# An antibody Fv against an ArsR family transcriptional regulator

The binder covers a hairpin on an ArsR family transcriptional regulator: two strands and the glycine-rich loop joining them, with a helix alongside. This surface mixes exposed backbone, aromatic and proline rings, and charges of both signs.

Target: MCNNHGRENRCGKFGERIRKLKGLTKALHCPTRWDIIDIIGRGEAKTKEIRQGMKNRGYGLSNPGLYYHLSELKDAGVIEVSGYVEEGRGAPEKKWKLAREKIEIDLVGSGE

Starting Fv: VH: QVQLQQSGADLVRPGASVKLSCTASGFTITSTYMHWVKQRPEQGLEWIGRIYPGDGDTKYAPKFQDKATLTADTSSNTAYLQLSSLTSEDTAVYYCGRRWLISSWGQGTTLTVSS VL: DIVMTQSQKLMSTSVGDRVSITCKASQIVDNYLAWYQQKPGQSPKPLIYLETLRNTGVPDRFTGSGSGTDFTLTINNVQSDDLADYFCLQAKTDPATFGAGTKLELK

The two are predicted to dock like this:
Amino acid sequence: MCNNHGRENRCGKFGERIRKLKGLTKALHCPTRWDIIDIIGRGEAKTKEIRQGMKNRGYGLSNPGLYYHLSELKDAGVIEVSGYVEEGRGAPEKKWKLAREKIEIDLVGSGE
Amino acid sequence: QVQLQQSGADLVRPGASVKLSCTASGFTITSTYMHWVKQRPEQGLEWIGRIYPGDGDTKYAPKFQDKATLTADTSSNTAYLQLSSLTSEDTAVYYCGRRWLISSWGQGTTLTVSS
Amino acid sequence: DIVMTQSQKLMSTSVGDRVSITCKASQIVDNYLAWYQQKPGQSPKPLIYLETLRNTGVPDRFTGSGSGTDFTLTINNVQSDDLADYFCLQAKTDPATFGAGTKLELK
Repeated sequence: MCNNHGRENRCGKFGERIRKLKGLTKALHCPTRWDIIDIIGRGEAKTKEIRQGMKNRGYGLSNPGLYYHLSELKDAGVIEVSGYVEEGRGAPEKKWKLAREKIEIDLVGSGE
Repeated sequence: QVQLQQSGADLVRPGASVKLSCTASGFTITSTYMHWVKQRPEQGLEWIGRIYPGDGDTKYAPKFQDKATLTADTSSNTAYLQLSSLTSEDTAVYYCGRRWLISSWGQGTTLTVSS
Repeated sequence: DIVMTQSQKLMSTSVGDRVSITCKASQIVDNYLAWYQQKPGQSPKPLIYLETLRNTGVPDRFTGSGSGTDFTLTINNVQSDDLADYFCLQAKTDPATFGAGTKLELK
């Protein structure tokens, strides 16, 4: 936590970097989301496959609960929608993939 | 290029039946769901039902279950909406649509039921 | 039946503004939510599929968001060509149901 103690706000100077780091930390601090990441892996997974994989790992996630976790990962840039499947009978499903396999943060100012 | 071409406007008398058509190009109707939707200015958009032409399965909104019959002719790549026992309440624009969450719409067919 | 409520029937805006049009489902519809644009005398134009996916040819200033029951269509940098009716559709539970629409007009 930044504390100004009456000085000009130095946290605003790095605000975008701090905000991005907070988003990533919030998304990845949750063990549940690491299981989701593992289920998706280096390929693609449909929402139903992620749900089944989480059930197989002992989770009892509701539909809103799963969508909340997926949304948190998506908003942090960890996963992204790669498409959807709408073939044959039934409603379409989103497909998910990792947006990246690594997260790198440059501590020296050359890496924005 | 996906297109849905609907039959022309129709003027019919109360008590009659009518069969509206929706001919698809750019895709084969057996590969997807086909929907019918009714639009009236004061009542908005109402989903009539859907058909999966690949096996003929249909679902209807309860309001239309005794009014509408959905069929398809796969050889002509055409979906049909039959409306029976017409009343003034059936005066509307009718649309056909493609896919589960309608992603393509026909141009609409205006049906007028008048004595 | 799932009721789709668009609480604002009419919204006035100016070119360049950011507008948010909402749609609330009476039950969870997950991501089976679509958005459409309709101008007088025309058939509906698909904008958003599966809650967030823009249909082909839709500018990126149109974005969809939401969570199970509460959905938003956001139009950034409103253009005069965006003046139309906007409505949602759910297809999670039969019968599929539409919102009553939100008309977007210029101030």

H: and L: mark the binder's heavy and light chains, each numbered sequentially; unprefixed residues belong to the target. Every structure here is a model, and every binding effect is computed from such models, not measured. Each step modifies the incumbent, the best design so far, and is compared with it.

## Step 1: L:N31R

L:N31R is predicted to be deleterious. The original CDR-L1 asparagine only grazes K94. Arginine could put a positive charge beside that lysine, but the variant cannot be placed reliably, so repulsion is an inference. The starting design stays.

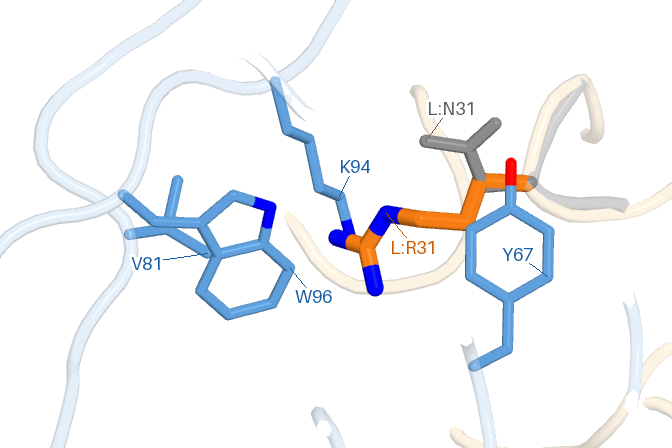
L:N31R overlaid on the incumbent's pose near Y67, V81, K94 and W96, with the old side chain gray, the new one orange and target residues blue. Throughout, dashed lines are the polar contacts of just the one model drawn; the text counts only contacts that most of the models share.

## Step 2: H:R99Y and L:T52Y

With H:R99Y and L:T52Y, predicted affinity decreases. H:R99, in CDR-H3, packs against Y84 and E86, hydrogen-bonding to the former and forming a salt bridge with the latter; L:T52, in CDR-L2, just brushes K94. Tyrosine cannot supply that salt bridge, but without a dependable pose I cannot divide the blame. Neither change is kept.

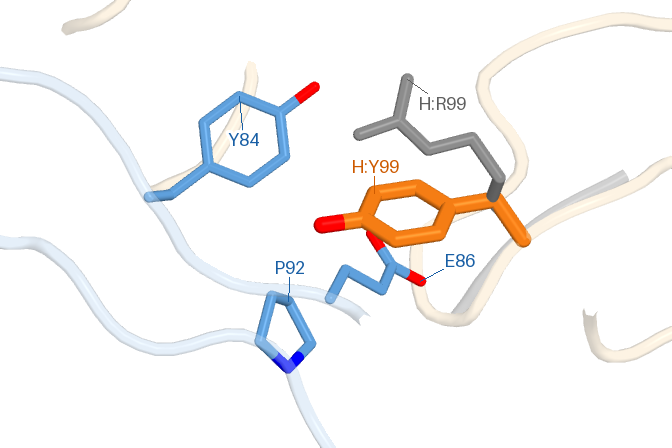
H:R99Y overlaid on the incumbent's pose, with Y84, E86 and P92.

## Step 3: H:D55Q and H:W100L

Combining H:D55Q and H:W100L is predicted to destabilize the complex severely. H:D55, in CDR-H2, pairs with R89. H:W100, in CDR-H3, lies across G90, A91 and P92, its backbone hydrogen-bonded to E86. The variant, whose placement is uncertain, gives up both a charge and a broad ring, and is discarded.

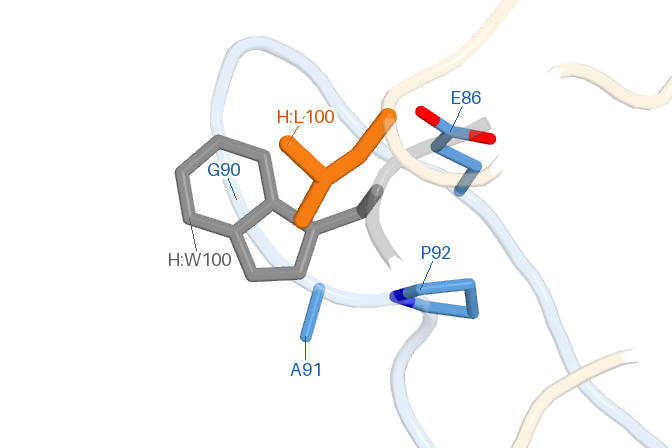
H:W100L beside E86, G90, A91 and P92.

## Step 4: L:D30S

L:D30S is predicted to be neutral. The CDR-L1 aspartate rests against Y67, whereas serine makes no persistent contact. That peripheral contact apparently contributes little. The incumbent stands.

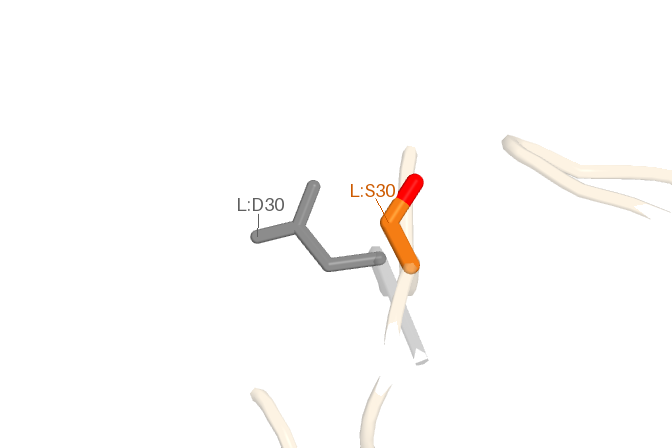
L:D30S with the old binder overlaid on the new pose, and no target residue close enough to draw.

## Step 5: H:R99E

Predicted affinity decreases sharply with H:R99E. No convincing pose emerges, but the chemistry suggests a reason: reversing the charge would turn the attraction to E86 into repulsion, and the shorter side chain would offer Y84 less packing. Arginine stays.

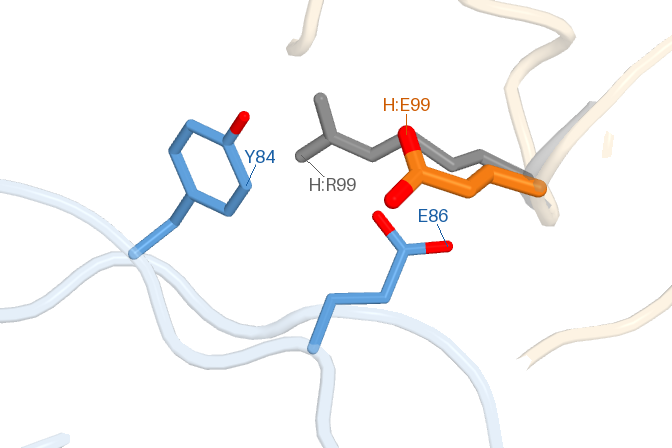
H:R99E overlaid on the incumbent's pose, with Y84 and E86.

## Step 6: H:Y52E and L:L50E

Together, H:Y52E and L:L50E are predicted to be strongly deleterious. H:Y52, in CDR-H2, packs against G88 and R89, and L:L50, in CDR-L2, against Y84 and P92. The variant's binding geometry is unresolved; plausibly, carboxylates are too costly to bury on these surfaces. Both are dropped.

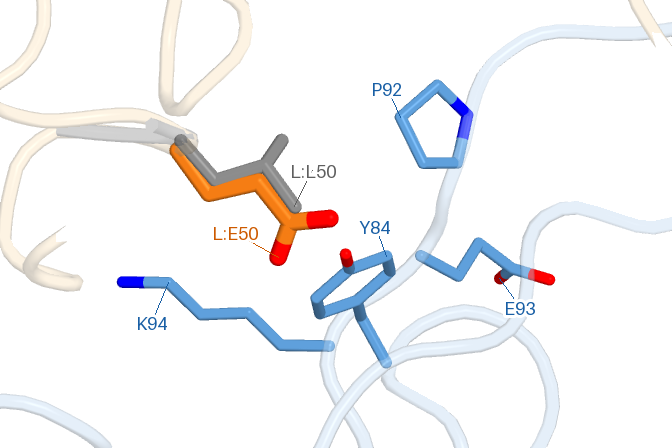
L:L50E overlaid on the incumbent's pose, with Y84, P92, E93 and K94.

## Step 7: H:R99Y and L:Y32V

H:R99Y with L:Y32V is predicted to destabilize the complex. L:Y32, in CDR-L1, covers A91 and P92 and hydrogen-bonds to the P92 backbone. Valine has neither the reach nor the hydroxyl, and the arginine facing E86 is gone too. The model settles on no clear pose, and the pair is set aside.

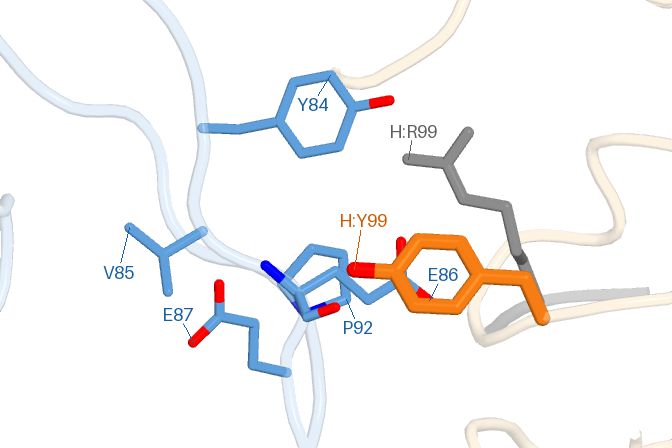
H:R99Y overlaid on the incumbent's pose, with Y84, V85, E86, E87 and P92.

## Step 8: H:R99I

H:R99I alone decreases predicted affinity. Although the pose is uncertain, this suggests that hydrophobic bulk cannot replace arginine's polar bonds to Y84 and E86. The penalty is milder than glutamate's, consistent with losing an attraction without adding a repulsion. The incumbent is retained.

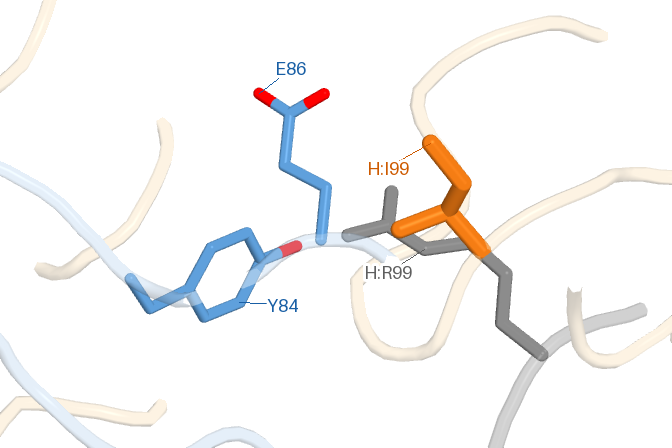
H:R99I beside Y84 and E86.

## Step 9: H:W100E and L:N31D

For H:W100E with L:N31D, the predicted affinity decrease is large. Aspartate could in principle suit nearby K94, but glutamate removes the ring covering G90 to P92 and could bring negative charge near E86. I suspect the tryptophan loss, though no reliable pose supports this. Neither change is carried forward.

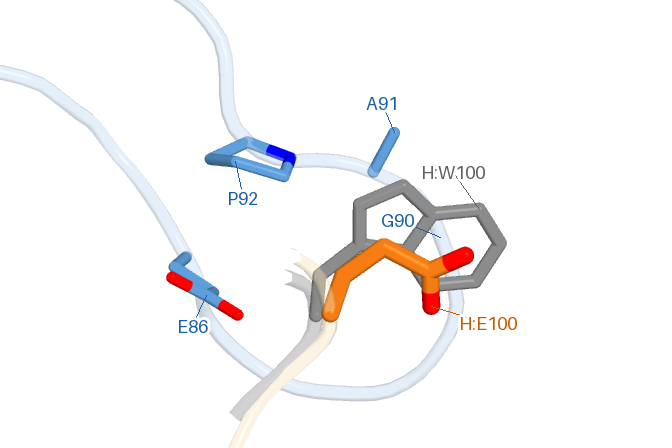
H:W100E overlaid on the incumbent's pose, with E86, G90, A91 and P92.

## Step 10: L:T52Y

On its own, L:T52Y leaves predicted affinity essentially unchanged. Tyrosine packs against V81 in place of threonine's glancing contact with K94, with no evident benefit, so threonine stays. This tolerance points to H:R99Y as the likely liability in step 2.

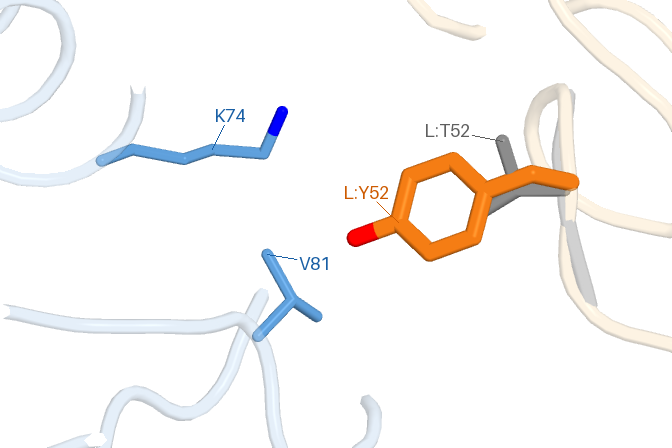
L:T52Y near K74 and V81, with the old binder overlaid on the new pose.

## Step 11: H:S103E

H:S103E is predicted to stabilize the complex. The CDR-H3 serine has no lasting target contact; the longer glutamate reaches Y84, packing against it and forming a hydrogen bond.

The pose also shifts. New hydrogen bonds join H:T32 to E86, H:Y52 to the G88 backbone and H:R99 to the Y84 backbone. Meanwhile H:R99 loses its salt bridge, H:Y52 leaves R89 and L:Y32 leaves A91. The gain may therefore reflect the whole rearrangement. This becomes the incumbent.

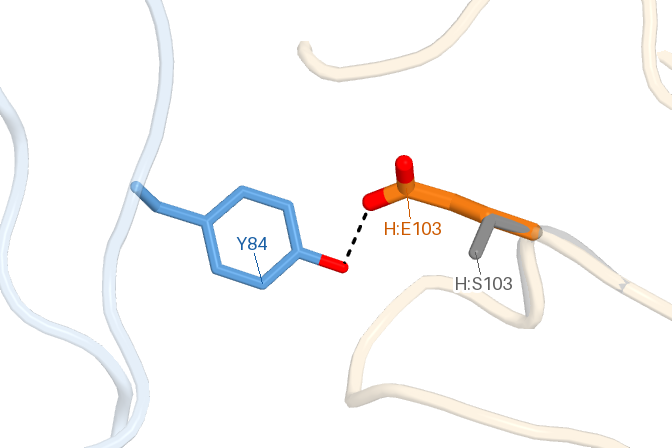
H:S103E beside Y84, with the old binder overlaid on the new pose.

## Step 12: L:L50H and L:L53K

L:L50H plus L:L53K is predicted to be highly deleterious. In the shifted pose these CDR-L2 leucines lie along a strand, L:L50 on G83 and Y84, and L:L53 on S82. Polar replacements probably suit this close packing poorly, though the variant has no well-defined placement. The leucines remain.

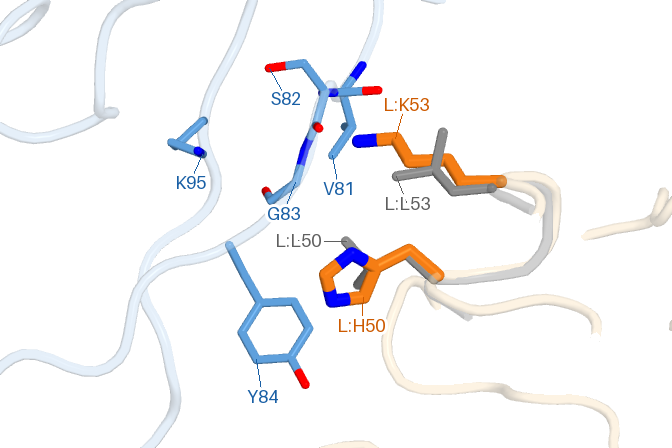
L:L50H and L:L53K overlaid on the incumbent's pose, with V81, S82, G83, Y84 and K95.

## Step 13: L:Y32K and L:L50D

Predicted affinity decreases steeply with L:Y32K and L:L50D. L:Y32 now packs against P92 and K94, so lysine would exchange a ring for a like charge near K94. Aspartate would put a carboxylate where leucine covers G83 and Y84. Either could explain the loss, and the pose is too uncertain to choose. Both are rejected.

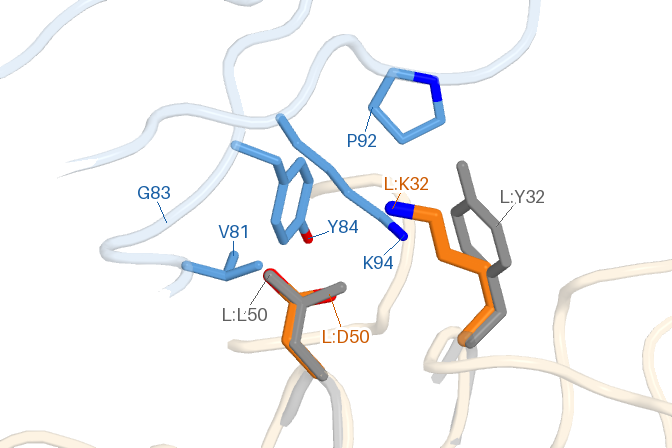
L:Y32K and L:L50D overlaid on the incumbent's pose, with V81, G83, Y84, P92 and K94.

## Step 14: H:L101I

H:L101I is predicted to destabilize the complex. This CDR-H3 leucine packs against Y84 and hydrogen-bonds to it through its backbone; isoleucine hardly reaches it. H:R99 also loses its packing on Y84 and its bond to that residue's backbone, and H:Y52 its bond to G88. A restored E86 salt bridge and extra packing on R89 do not compensate. Branching close to the backbone may spoil the fit, and leucine stays.

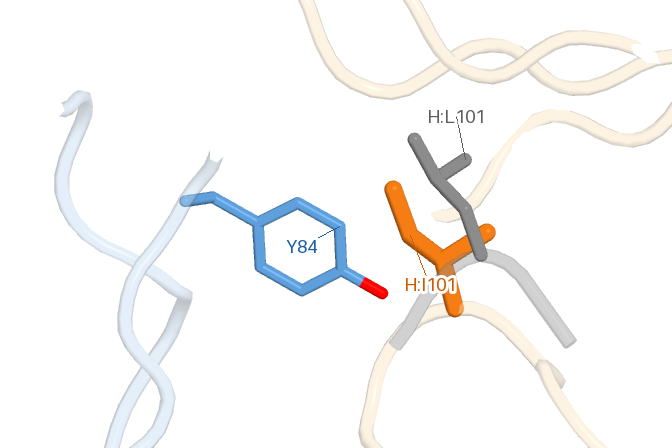
H:L101I beside Y84.

## Step 15: H:R99H and L:Y32M

The pair H:R99H and L:Y32M is predicted to destabilize the complex greatly. Histidine, shorter and mostly uncharged, is unlikely to span Y84 and E86 as arginine does, and methionine removes the ring against P92 and K94. No trustworthy pose separates these effects. The incumbent holds.

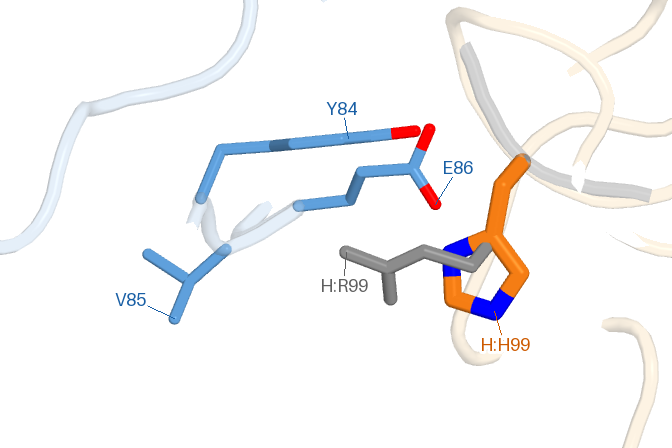
H:R99H overlaid on the incumbent's pose, with Y84, V85 and E86.

## Step 16: H:D55Y

Predicted affinity increases with H:D55Y. The salt bridge to R89 gives way to tyrosine packing on G88, where the absence of a side chain lets a ring approach the backbone. H:Y33 gains packing on E86 and G88, and H:Y52 on E87, while H:D57 loses R89 altogether and H:Y52 loses its G88 hydrogen bond.

Aromatic cover of this loop seems worth more than the R89 ion pairs, which also casts suspicion on H:W100L in step 3. The change is kept.

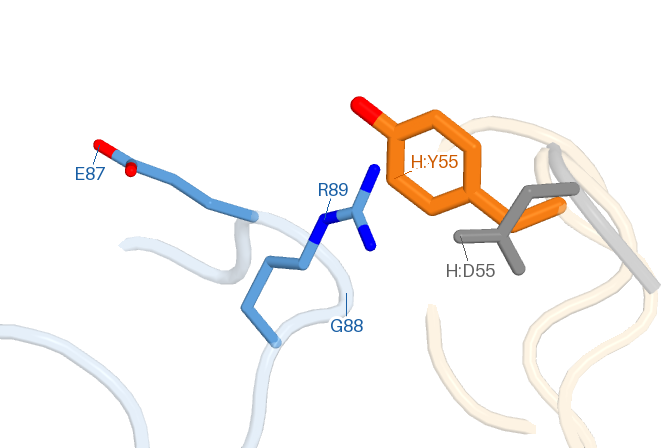
H:D55Y beside E87, G88 and R89.

## Step 17: H:L101F and L:Y32W

H:L101F with L:Y32W is predicted to be beneficial. Phenylalanine preserves leucine's backbone hydrogen bond and packing with Y84. Tryptophan still packs against P92 and K94 but gives up tyrosine's bond to the P92 backbone. The H:R99 salt bridge to E86, which comes and goes between models, is lost here. Larger rings may fit better, but the contacts alone do not explain the gain or assign it to either change. Both join the incumbent.

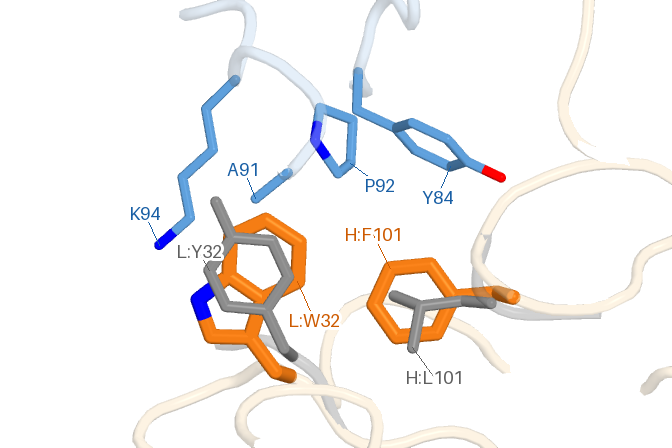
H:L101F and L:Y32W with Y84, A91, P92 and K94.

## Step 18: H:D57N and L:N31D

H:D57N and L:N31D together increase predicted affinity. H:D57, in CDR-H2, no longer has a steady partner; asparagine, which can donate a hydrogen bond, engages the G88 backbone. L:N31, by now hydrogen-bonded to K94, becomes an aspartate forming salt bridges with K74 and K94. That fits the predicted penalty for arginine in step 1, although neither change is tested alone. Both are retained.

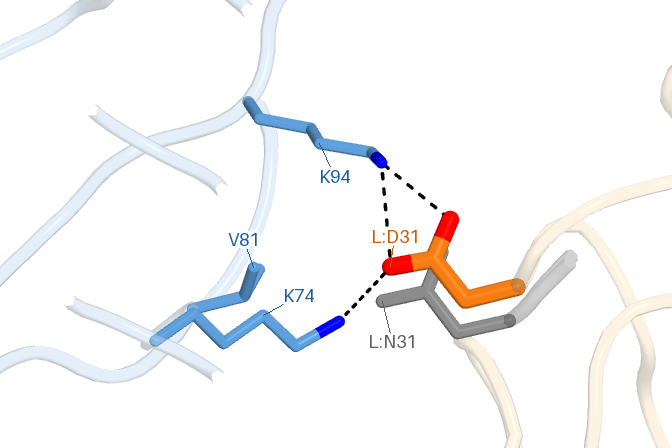
L:N31D beside K74, V81 and K94.

## The final design

The best design carries H:D55Y, H:D57N, H:L101F, H:S103E, L:N31D and L:Y32W. Its predicted affinity is far higher than the starting design's, and its interface is modelled with confidence, with the H:R99 salt bridge to E86 present again.

Final Fv: VH: QVQLQQSGADLVRPGASVKLSCTASGFTITSTYMHWVKQRPEQGLEWIGRIYPGYGNTKYAPKFQDKATLTADTSSNTAYLQLSSLTSEDTAVYYCGRRWFIESWGQGTTLTVSS VL: DIVMTQSQKLMSTSVGDRVSITCKASQIVDDWLAWYQQKPGQSPKPLIYLETLRNTGVPDRFTGSGSGTDFTLTINNVQSDDLADYFCLQAKTDPATFGAGTKLELK

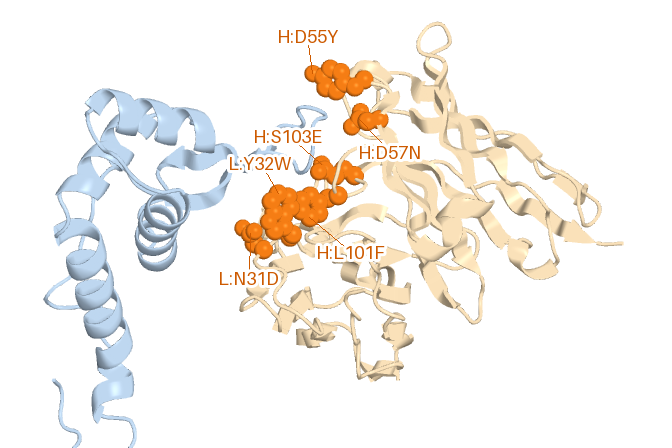
The final complex, with the target pale blue, the binder pale orange and side chains that differ from the start as orange spheres.

## What this target wants

The predictions favor an interface centered on Y84 and E86. Arginine at H:99 engages both, tryptophan at H:100 extends the packing across G90 to P92, and phenylalanine at H:101 and glutamate at H:103 close around Y84. The backbone at H:100 and H:101 supplies hydrogen bonds, as do H:T32 and H:Y33.

Around the loop tip, the models favor tyrosines at H:33, H:52 and H:55, and accommodate an amide at H:57; salt bridges to R89 appear dispensable. On the light chain, the favored combination is a large aromatic at L:32 against P92 and K94, an acid at L:31 facing K74 and K94, and L:Y49, L:L50 and L:L53 along the strand. L:30 and L:52 tolerate the changes tried, without predicted gain.

The predictions argue against replacing H:R99, placing isoleucine at H:101 or putting positive charge near K94. They also disfavor trading the packing residues H:Y52, H:W100, L:Y32, L:L50 and L:L53 for smaller, non-aromatic or polar ones, though that evidence comes entirely from paired changes.